Substitutions in a nanobody against a bacterial DUF4440 protein

The target is a bacterial protein containing a DUF4440 domain. The site is mostly helical, with acidic side chains beside a small hydrophobic patch and a lysine on an adjoining loop.

Target sequence: MFFTKNKKNVRTFFLITLFATGMLINATAQNHNSEMEAQIKKVILDAEKAAAERNTEALEQLLHQDYRVIANRFKGSTGTTIMSREMYLDLMEAGKIGGTPYATDFKNILVHDHTATVELLWKANGKAAMHKFLALVQDENNQWKIISDVPVVL

Starting nanobody: QVQLQESGGGLVQPGGSLRLSCAASGRTISDASGSWFRQAPGKEREFVAVAHAEGGLTFYADSVQGRFTVSRDDAKNTVYLQMNSLKPEDTAVYYCAIKVKGPSGRYERYWGQGTQVTVSA

A model of the two together, with the target as the first chain:
Amino acid sequence: MFFTKNKKNVRTFFLITLFATGMLINATAQNHNSEMEAQIKKVILDAEKAAAERNTEALEQLLHQDYRVIANRFKGSTGTTIMSREMYLDLMEAGKIGGTPYATDFKNILVHDHTATVELLWKANGKAAMHKFLALVQDENNQWKIISDVPVVL
Amino acid sequence: QVQLQESGGGLVQPGGSLRLSCAASGRTISDASGSWFRQAPGKEREFVAVAHAEGGLTFYADSVQGRFTVSRDDAKNTVYLQMNSLKPEDTAVYYCAIKVKGPSGRYERYWGQGTQVTVSA
């Protein structure tokens, strides 16, 4: 009877220790993801500010070198257009895109390792204007860069 | 190591035409965007036109749309700006700019020295 009590107490302590260790590991992982989410939000908000100002120099620092806009059936078209980073920047500098300050509503941020996906909503003039799906990656210097933009005009 | 030399500026009457040239050396520019900017006295430098590297696409500032034509000759490593129907407000120093991919994989912009365009009655 006493030996059985001691075994139960050891098993109970072991299970409690494993649970507490698991909670500490999860809390550390959650803090790391929260830090990465804050960095990702900052990159996106900085890019939106740069685009609103048509500050292509600032925007270049936030976009991955292989950045693409993927416009599928955009504004009633029937096809898919992939806009290169350099085309996007040239159009912005020419005043053909950008220049609108948006209010951003982050819907979802999923971070895994050095990759993230973001769902957000842009509001302009008090109404929803665009739903966007972004992908971000960390570069070789561990800096988050926007690598794709899939806009849906509302 | 990219060097840009503008030429073709000068004095012209309103309604006249000029053609600017930007000869690049030190690197082939066929994979780069070639653009023109201008700076009037007391003003910030402003965008004029770009000949984008992809698909032969061109874009213009609203103030010059329909009057100016940007083009490129990749065999001559040169970007051009044909300026028609010139107005006094087109008076500026015109700069050529080329964006090329640097060692870090990021694009870097290089500028020419500028050429003066003066439109005066």

Numbering runs sequentially along each chain, with no antibody scheme. All structures and binding changes are computational predictions, unconfirmed by measurement.

At the start, the nanobody's S33 and H52 hydrogen-bond to the target's D90, and its K99 and R109 pair with acids on the same helix. CDR2 covers target M87 and L91, while the framework reaches target E93, A94 and K96. Each step alters the incumbent, the best design so far, and is compared with it.

Step 1, Y107→N in CDR3, gives a better predicted binder and is kept. The tyrosine lay against target E86. Asparagine hydrogen-bonds to that acid and also meets target E60, adding a backbone hydrogen bond. This foothold may outweigh the loss of binder K99's salt bridge to E86 and binder V50's contact with target D90.

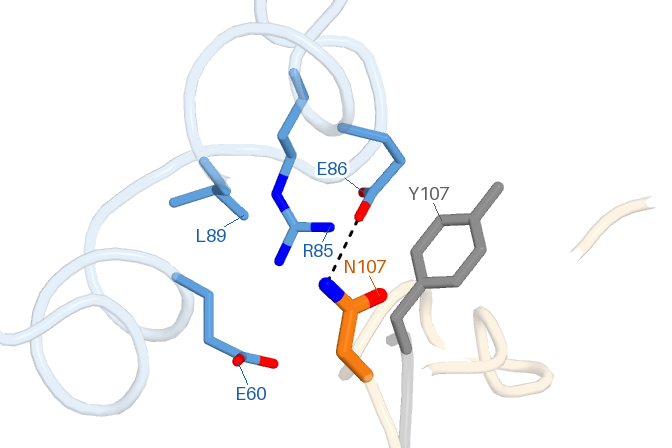
Y107→N near target E60, R85, E86 and L89, with the old side chain gray, the new one orange and target residues blue. Only one of the repeated predictions is pictured each time, with dashes for its possible hydrogen bonds; some don't hold up in repeat predictions, and the text doesn't count them.

Step 2, L57→A + N107→L, yields a better predicted binder, and both are carried forward. In CDR2, alanine only grazes target M87, where leucine made fuller contact. L107 gives up the hydrogen bond to target E86 but keeps the backbone bond to E60 and nestles among E60, R85 and E86. Their aliphatic stems plausibly suit leucine, though neither substitution is isolated.

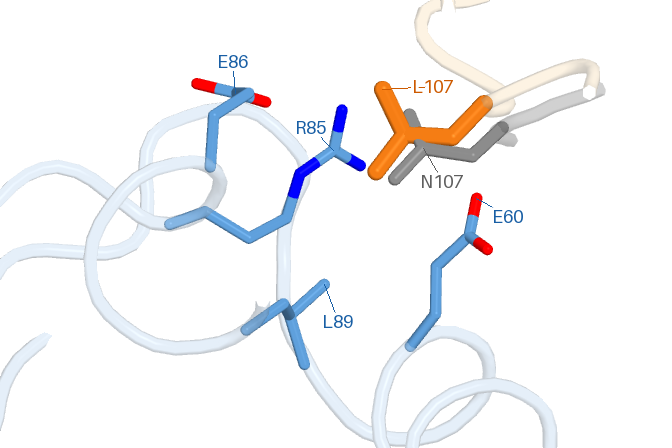
N107→L with target E60, R85, E86 and L89.

Step 3, F59→N + R109→S, is a poorer predicted binder. In CDR2, F59 covered target M87 and L91, whereas asparagine meets K96 instead. In CDR3, serine drops the salt bridge to target E93. Binder H52 shifts toward L91 and binder K99 picks up E93, apparently without making up for the lost ring and charge.

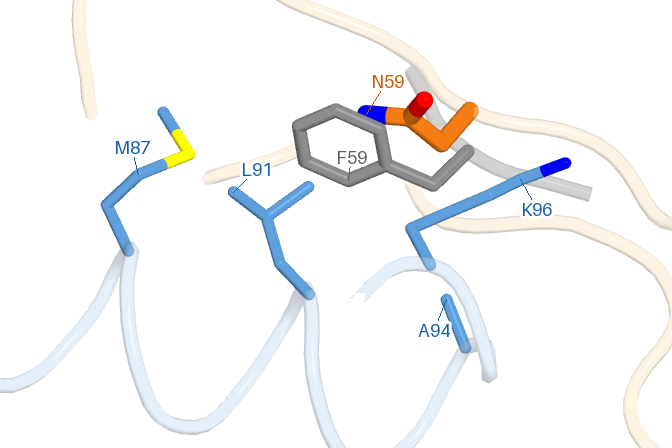
F59→N with target M87, L91, A94 and K96.

Step 4, V100→A in CDR3, makes a much poorer predicted binder. Neither side chain holds a steady target contact, but binder G105 loses its backbone hydrogen bond to target R85, and binder K101 moves away from that like charge. The smaller residue may let this version of the loop shift.

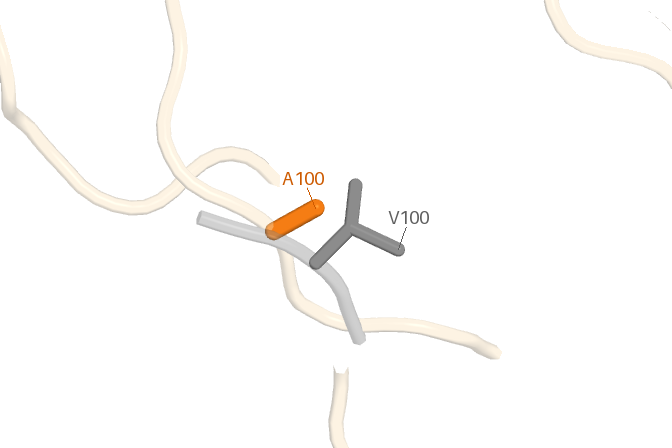
V100→A, with no target residue close enough to draw.

With step 5, H52→N + S104→M, the design is a far poorer predicted binder. Asparagine in CDR2 retains target M87 but loses histidine's contact with E86 and hydrogen bond to D90. Methionine in CDR3 gives up only a faint touch on target Q65, so the histidine is the likelier cause.

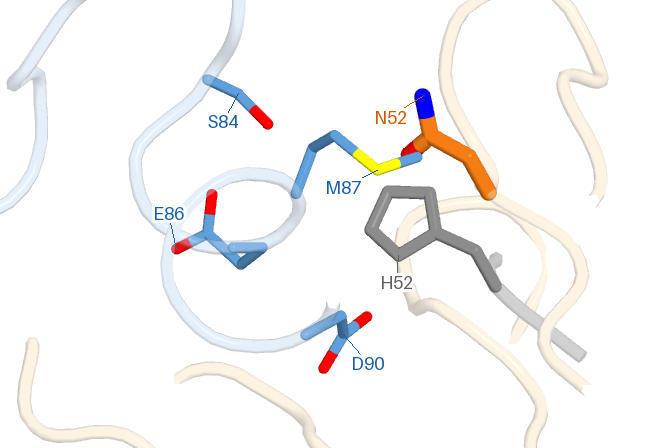
H52→N with target S84, E86, M87 and D90.

Step 6, V50→T in CDR2, leaves predicted binding about the same, and the incumbent stays. In the incumbent, valine rests against target D90, while the similarly shaped threonine merely brushes it. That contact seems to matter little.

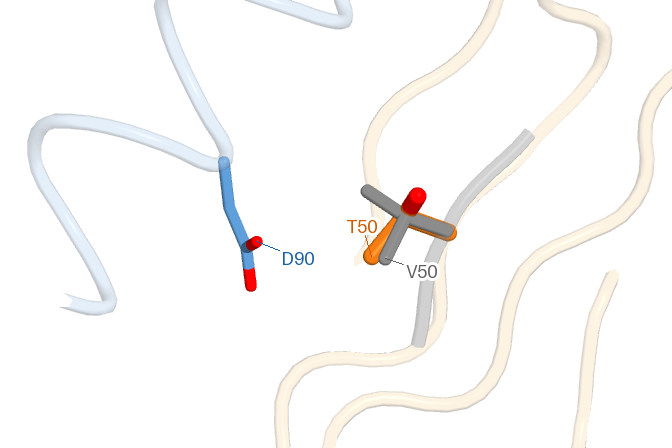
V50→T beside target D90.

Step 7, R106→D + L107→V, produces a much poorer predicted binder. These CDR3 changes remove R106's light touch on target E60 and place an acid near that glutamate. The shorter valine still meets E60 but loses the backbone bond and no longer reaches target R85 or E86. Either charge or fit could be responsible.

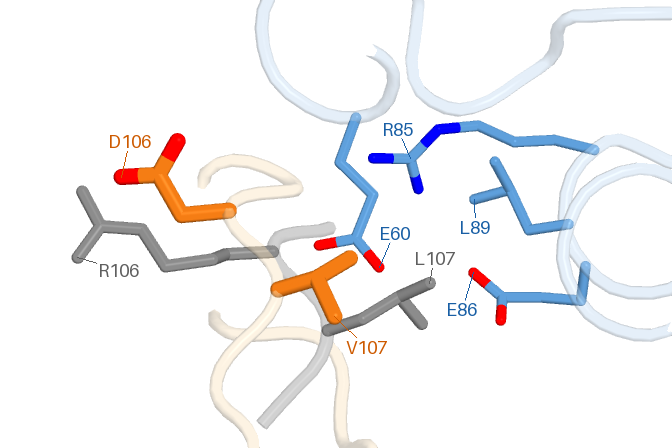
R106→D + L107→V with target E60, R85, E86 and L89.

Step 8, S104→N in CDR3, is an essentially unchanged predicted binder and is not adopted. Both small polar residues just skim target Q65, as expected at the rim of an interface.

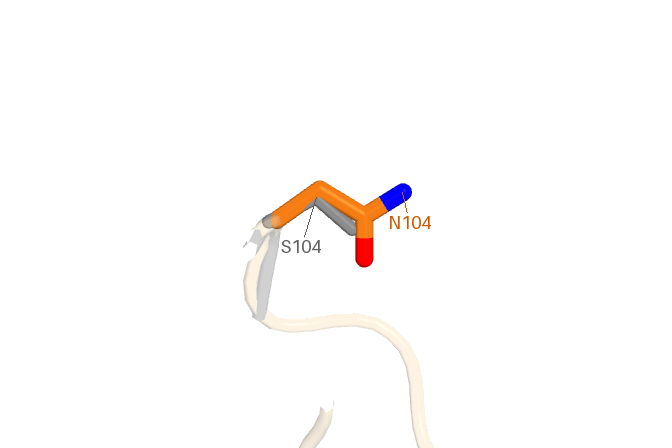
S104→N, with no target residue near enough to show.

Step 9, S33→G + R106→K, gives a far poorer predicted binder. Glycine in CDR1 has no hydroxyl for target D90, and lysine, though still positive, loses the slight contact with target E60. The backbone bonds from binder G105 to target R85 and binder L107 to E60 also go, suggesting that CDR3 has loosened.

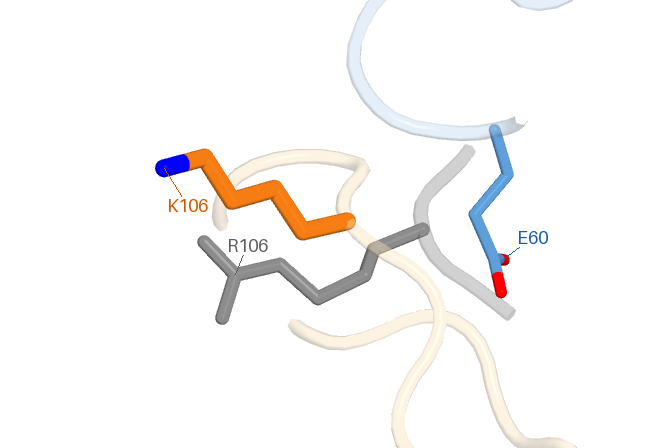
R106→K beside target E60.

From step 10, H52→K + F59→Y, comes a much poorer predicted binder, in a different pose. These CDR2 positions leave the surface around target M87, D90 and L91. Lysine now pairs with target E57 and E93 and bonds to the backbone of target R54, while tyrosine lies against target E53 and bonds to its backbone. The new polar contacts apparently cannot replace the original fit.

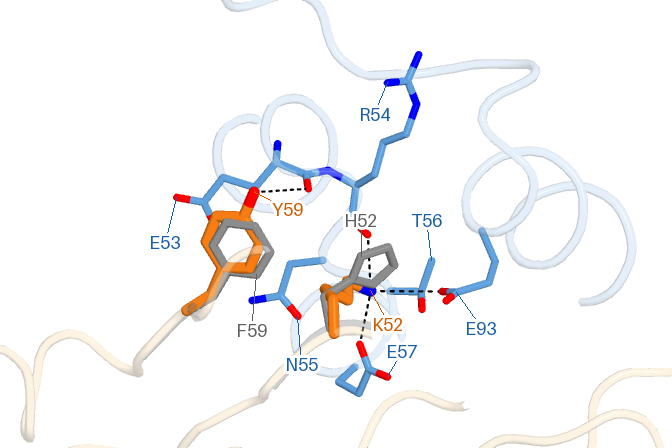
H52→K + F59→Y, with the old binder laid onto the new pose, near target E53, R54, N55, T56, E57 and E93.

Step 11, A53→P + L107→Y, is a poorer predicted binder. Position 53 in CDR2 has no steady target contact either way. The restored tyrosine touches only target E86, giving up E60 and R85, and binder G105 loses its bond to R85. Binder K99 gains salt bridges to E60 and E86, but the bulky ring seems to seat the loop less well.

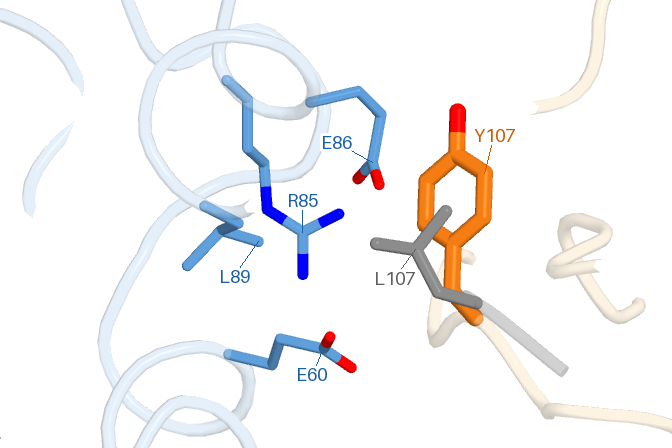
L107→Y with target E60, R85, E86 and L89.

Step 12, S33→T + L107→F, results in a far poorer predicted binder. Threonine keeps a hydroxyl yet loses the hydrogen bond to target D90, perhaps hindered by its extra methyl. Phenylalanine, like tyrosine, contacts only target E86, and again binder K99 pairs with E86 while binder G105 releases target R85. The two effects cannot be separated.

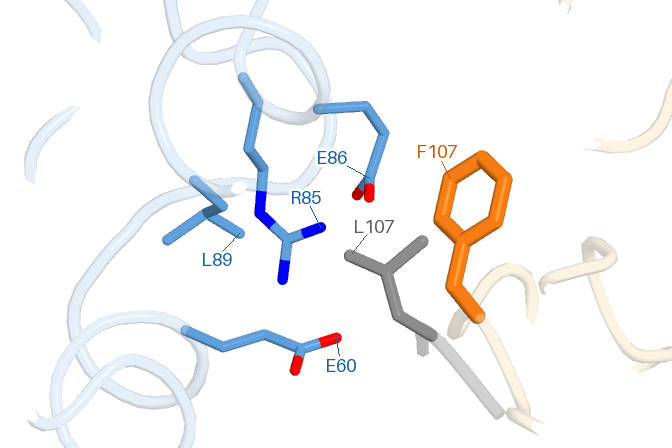
L107→F with target E60, R85, E86 and L89.

Step 13, G105→R in CDR3, barely changes predicted binding, so glycine stays. Arginine preserves the backbone bond to target R85, leans on Q65 and forms a salt bridge with D66. Ordering a long, exposed side chain may cost about what those contacts return.

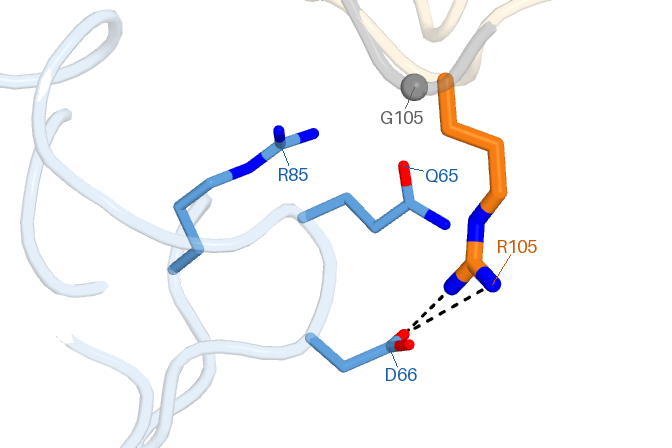
G105→R with target Q65, D66 and R85.

Step 14, A53→P + E108→Y, makes a better predicted binder and becomes the incumbent. Neither position steadily touches the target before or after, so contacts do not explain the gain. Proline might stiffen CDR2, and removing a CDR3 acid might help near an acidic surface. Proline also appeared in the poorer step 11, and neither substitution is tested alone.

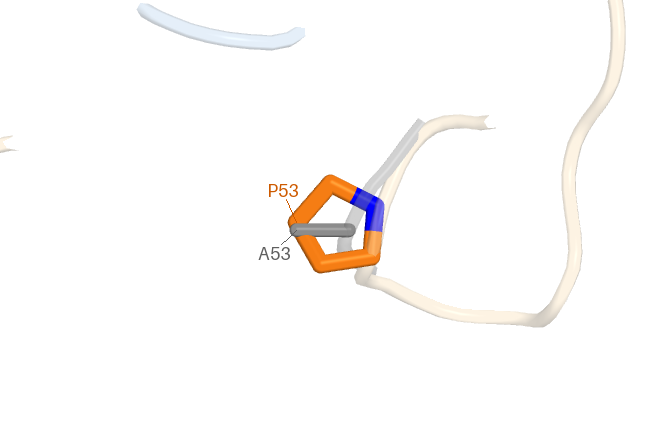
A53→P, with no target residue within drawing range.

Step 15, V100→A + G102→L, is a comparable predicted binder and is not kept. Neither CDR3 position has a steady target contact, with old or new residues. Nearby, binder L107 gains contact with target E86 while binder G105 loses a backbone bond to target Q65, possibly an even trade.

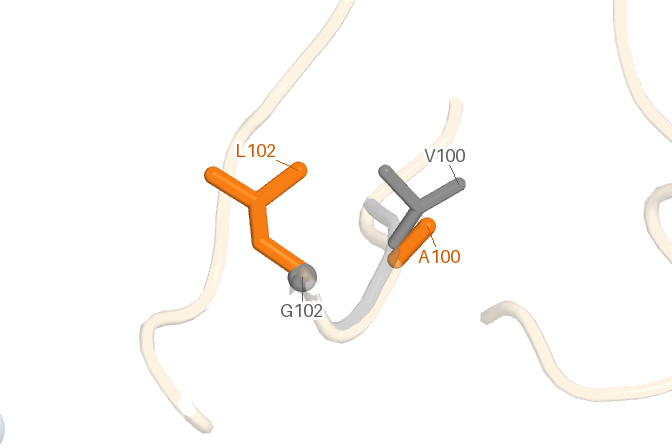
V100→A + G102→L, with no target residue close enough to draw.

Step 16, V100→A, leaves predicted binding about level, and the incumbent stands. Position 100 again makes no steady target contact. The same substitution was very costly in step 4, so P53 and Y108 may have made the design more tolerant, though the contacts do not show how.

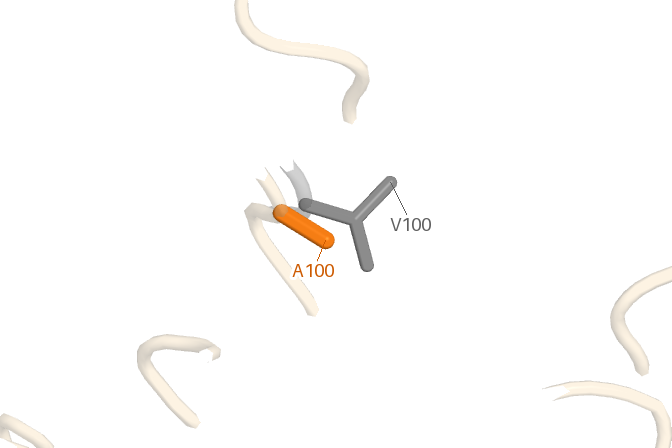
V100→A, with no target residue near enough to show.

Step 17, E54→P + R106→Y, gives a much poorer predicted binder, with no reliable placement on the target. Binder E54 in CDR2 had grazed target S84 and M87, and binder R106 had grazed target E60. Consecutive prolines might distort CDR2, or the lost positive charge might matter, but an uncertain structure cannot settle this.

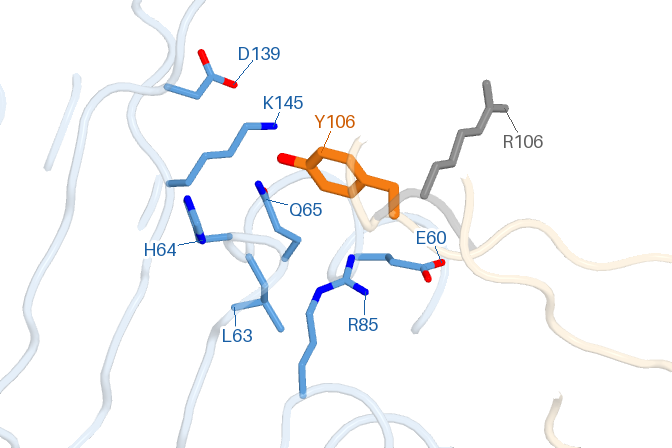
R106→Y near target E60, L63, H64, Q65, R85, D139 and K145.

The best design is that of step 14, which differs from the start by A53→P + L57→A + Y107→L + E108→Y. It is a far better predicted binder than the starting nanobody, with a confidently modelled interface.

Final sequence: QVQLQESGGGLVQPGGSLRLSCAASGRTISDASGSWFRQAPGKEREFVAVAHPEGGATFYADSVQGRFTVSRDDAKNTVYLQMNSLKPEDTAVYYCAIKVKGPSGRLYRYWGQGTQVTVSA

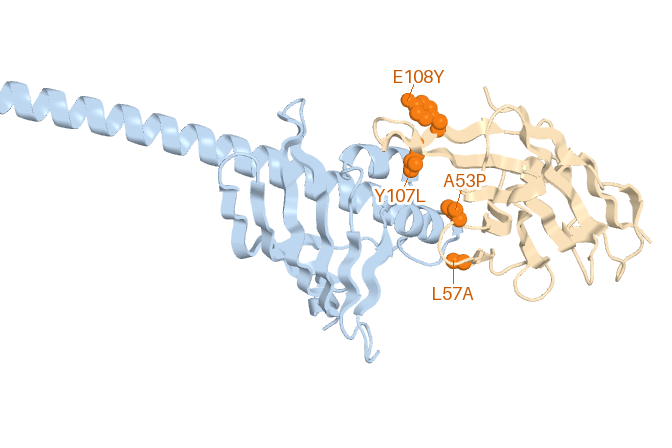
The whole final complex, with the target pale blue, the binder pale orange and side chains that differ from the start as orange spheres.

The predictions favor a binder that surrounds target D90 with hydrogen bonds from S33 and H52 and a salt bridge from K99. They favor a hydrophobic ring at binder position 59 over target M87 and L91, and a positive charge at 109 for target E93. Throughout the improvements, framework F37 and F47 lie against target E93, with F47 also on A94, while binder Y60 and D62 hold target K96 through a backbone bond and a salt bridge.

In CDR3, the preferred arrangement has leucine at 107 between target E60 and R85, with backbone bonds from 107 to E60 and from 105 to R85 and Q65. Alanine suffices at binder position 57, P53 and Y108 are favored as a pair, and positions 50, 104 and 105 tolerate the single changes tried.

The predictions argue against aromatics or valine at 107 and against replacing S33, H52, F59 or R106, although that evidence comes largely from paired substitutions. Added salt bridges do not by themselves improve predicted binding, and a residue off the interface, such as V100, can matter in one background and hardly at all in another.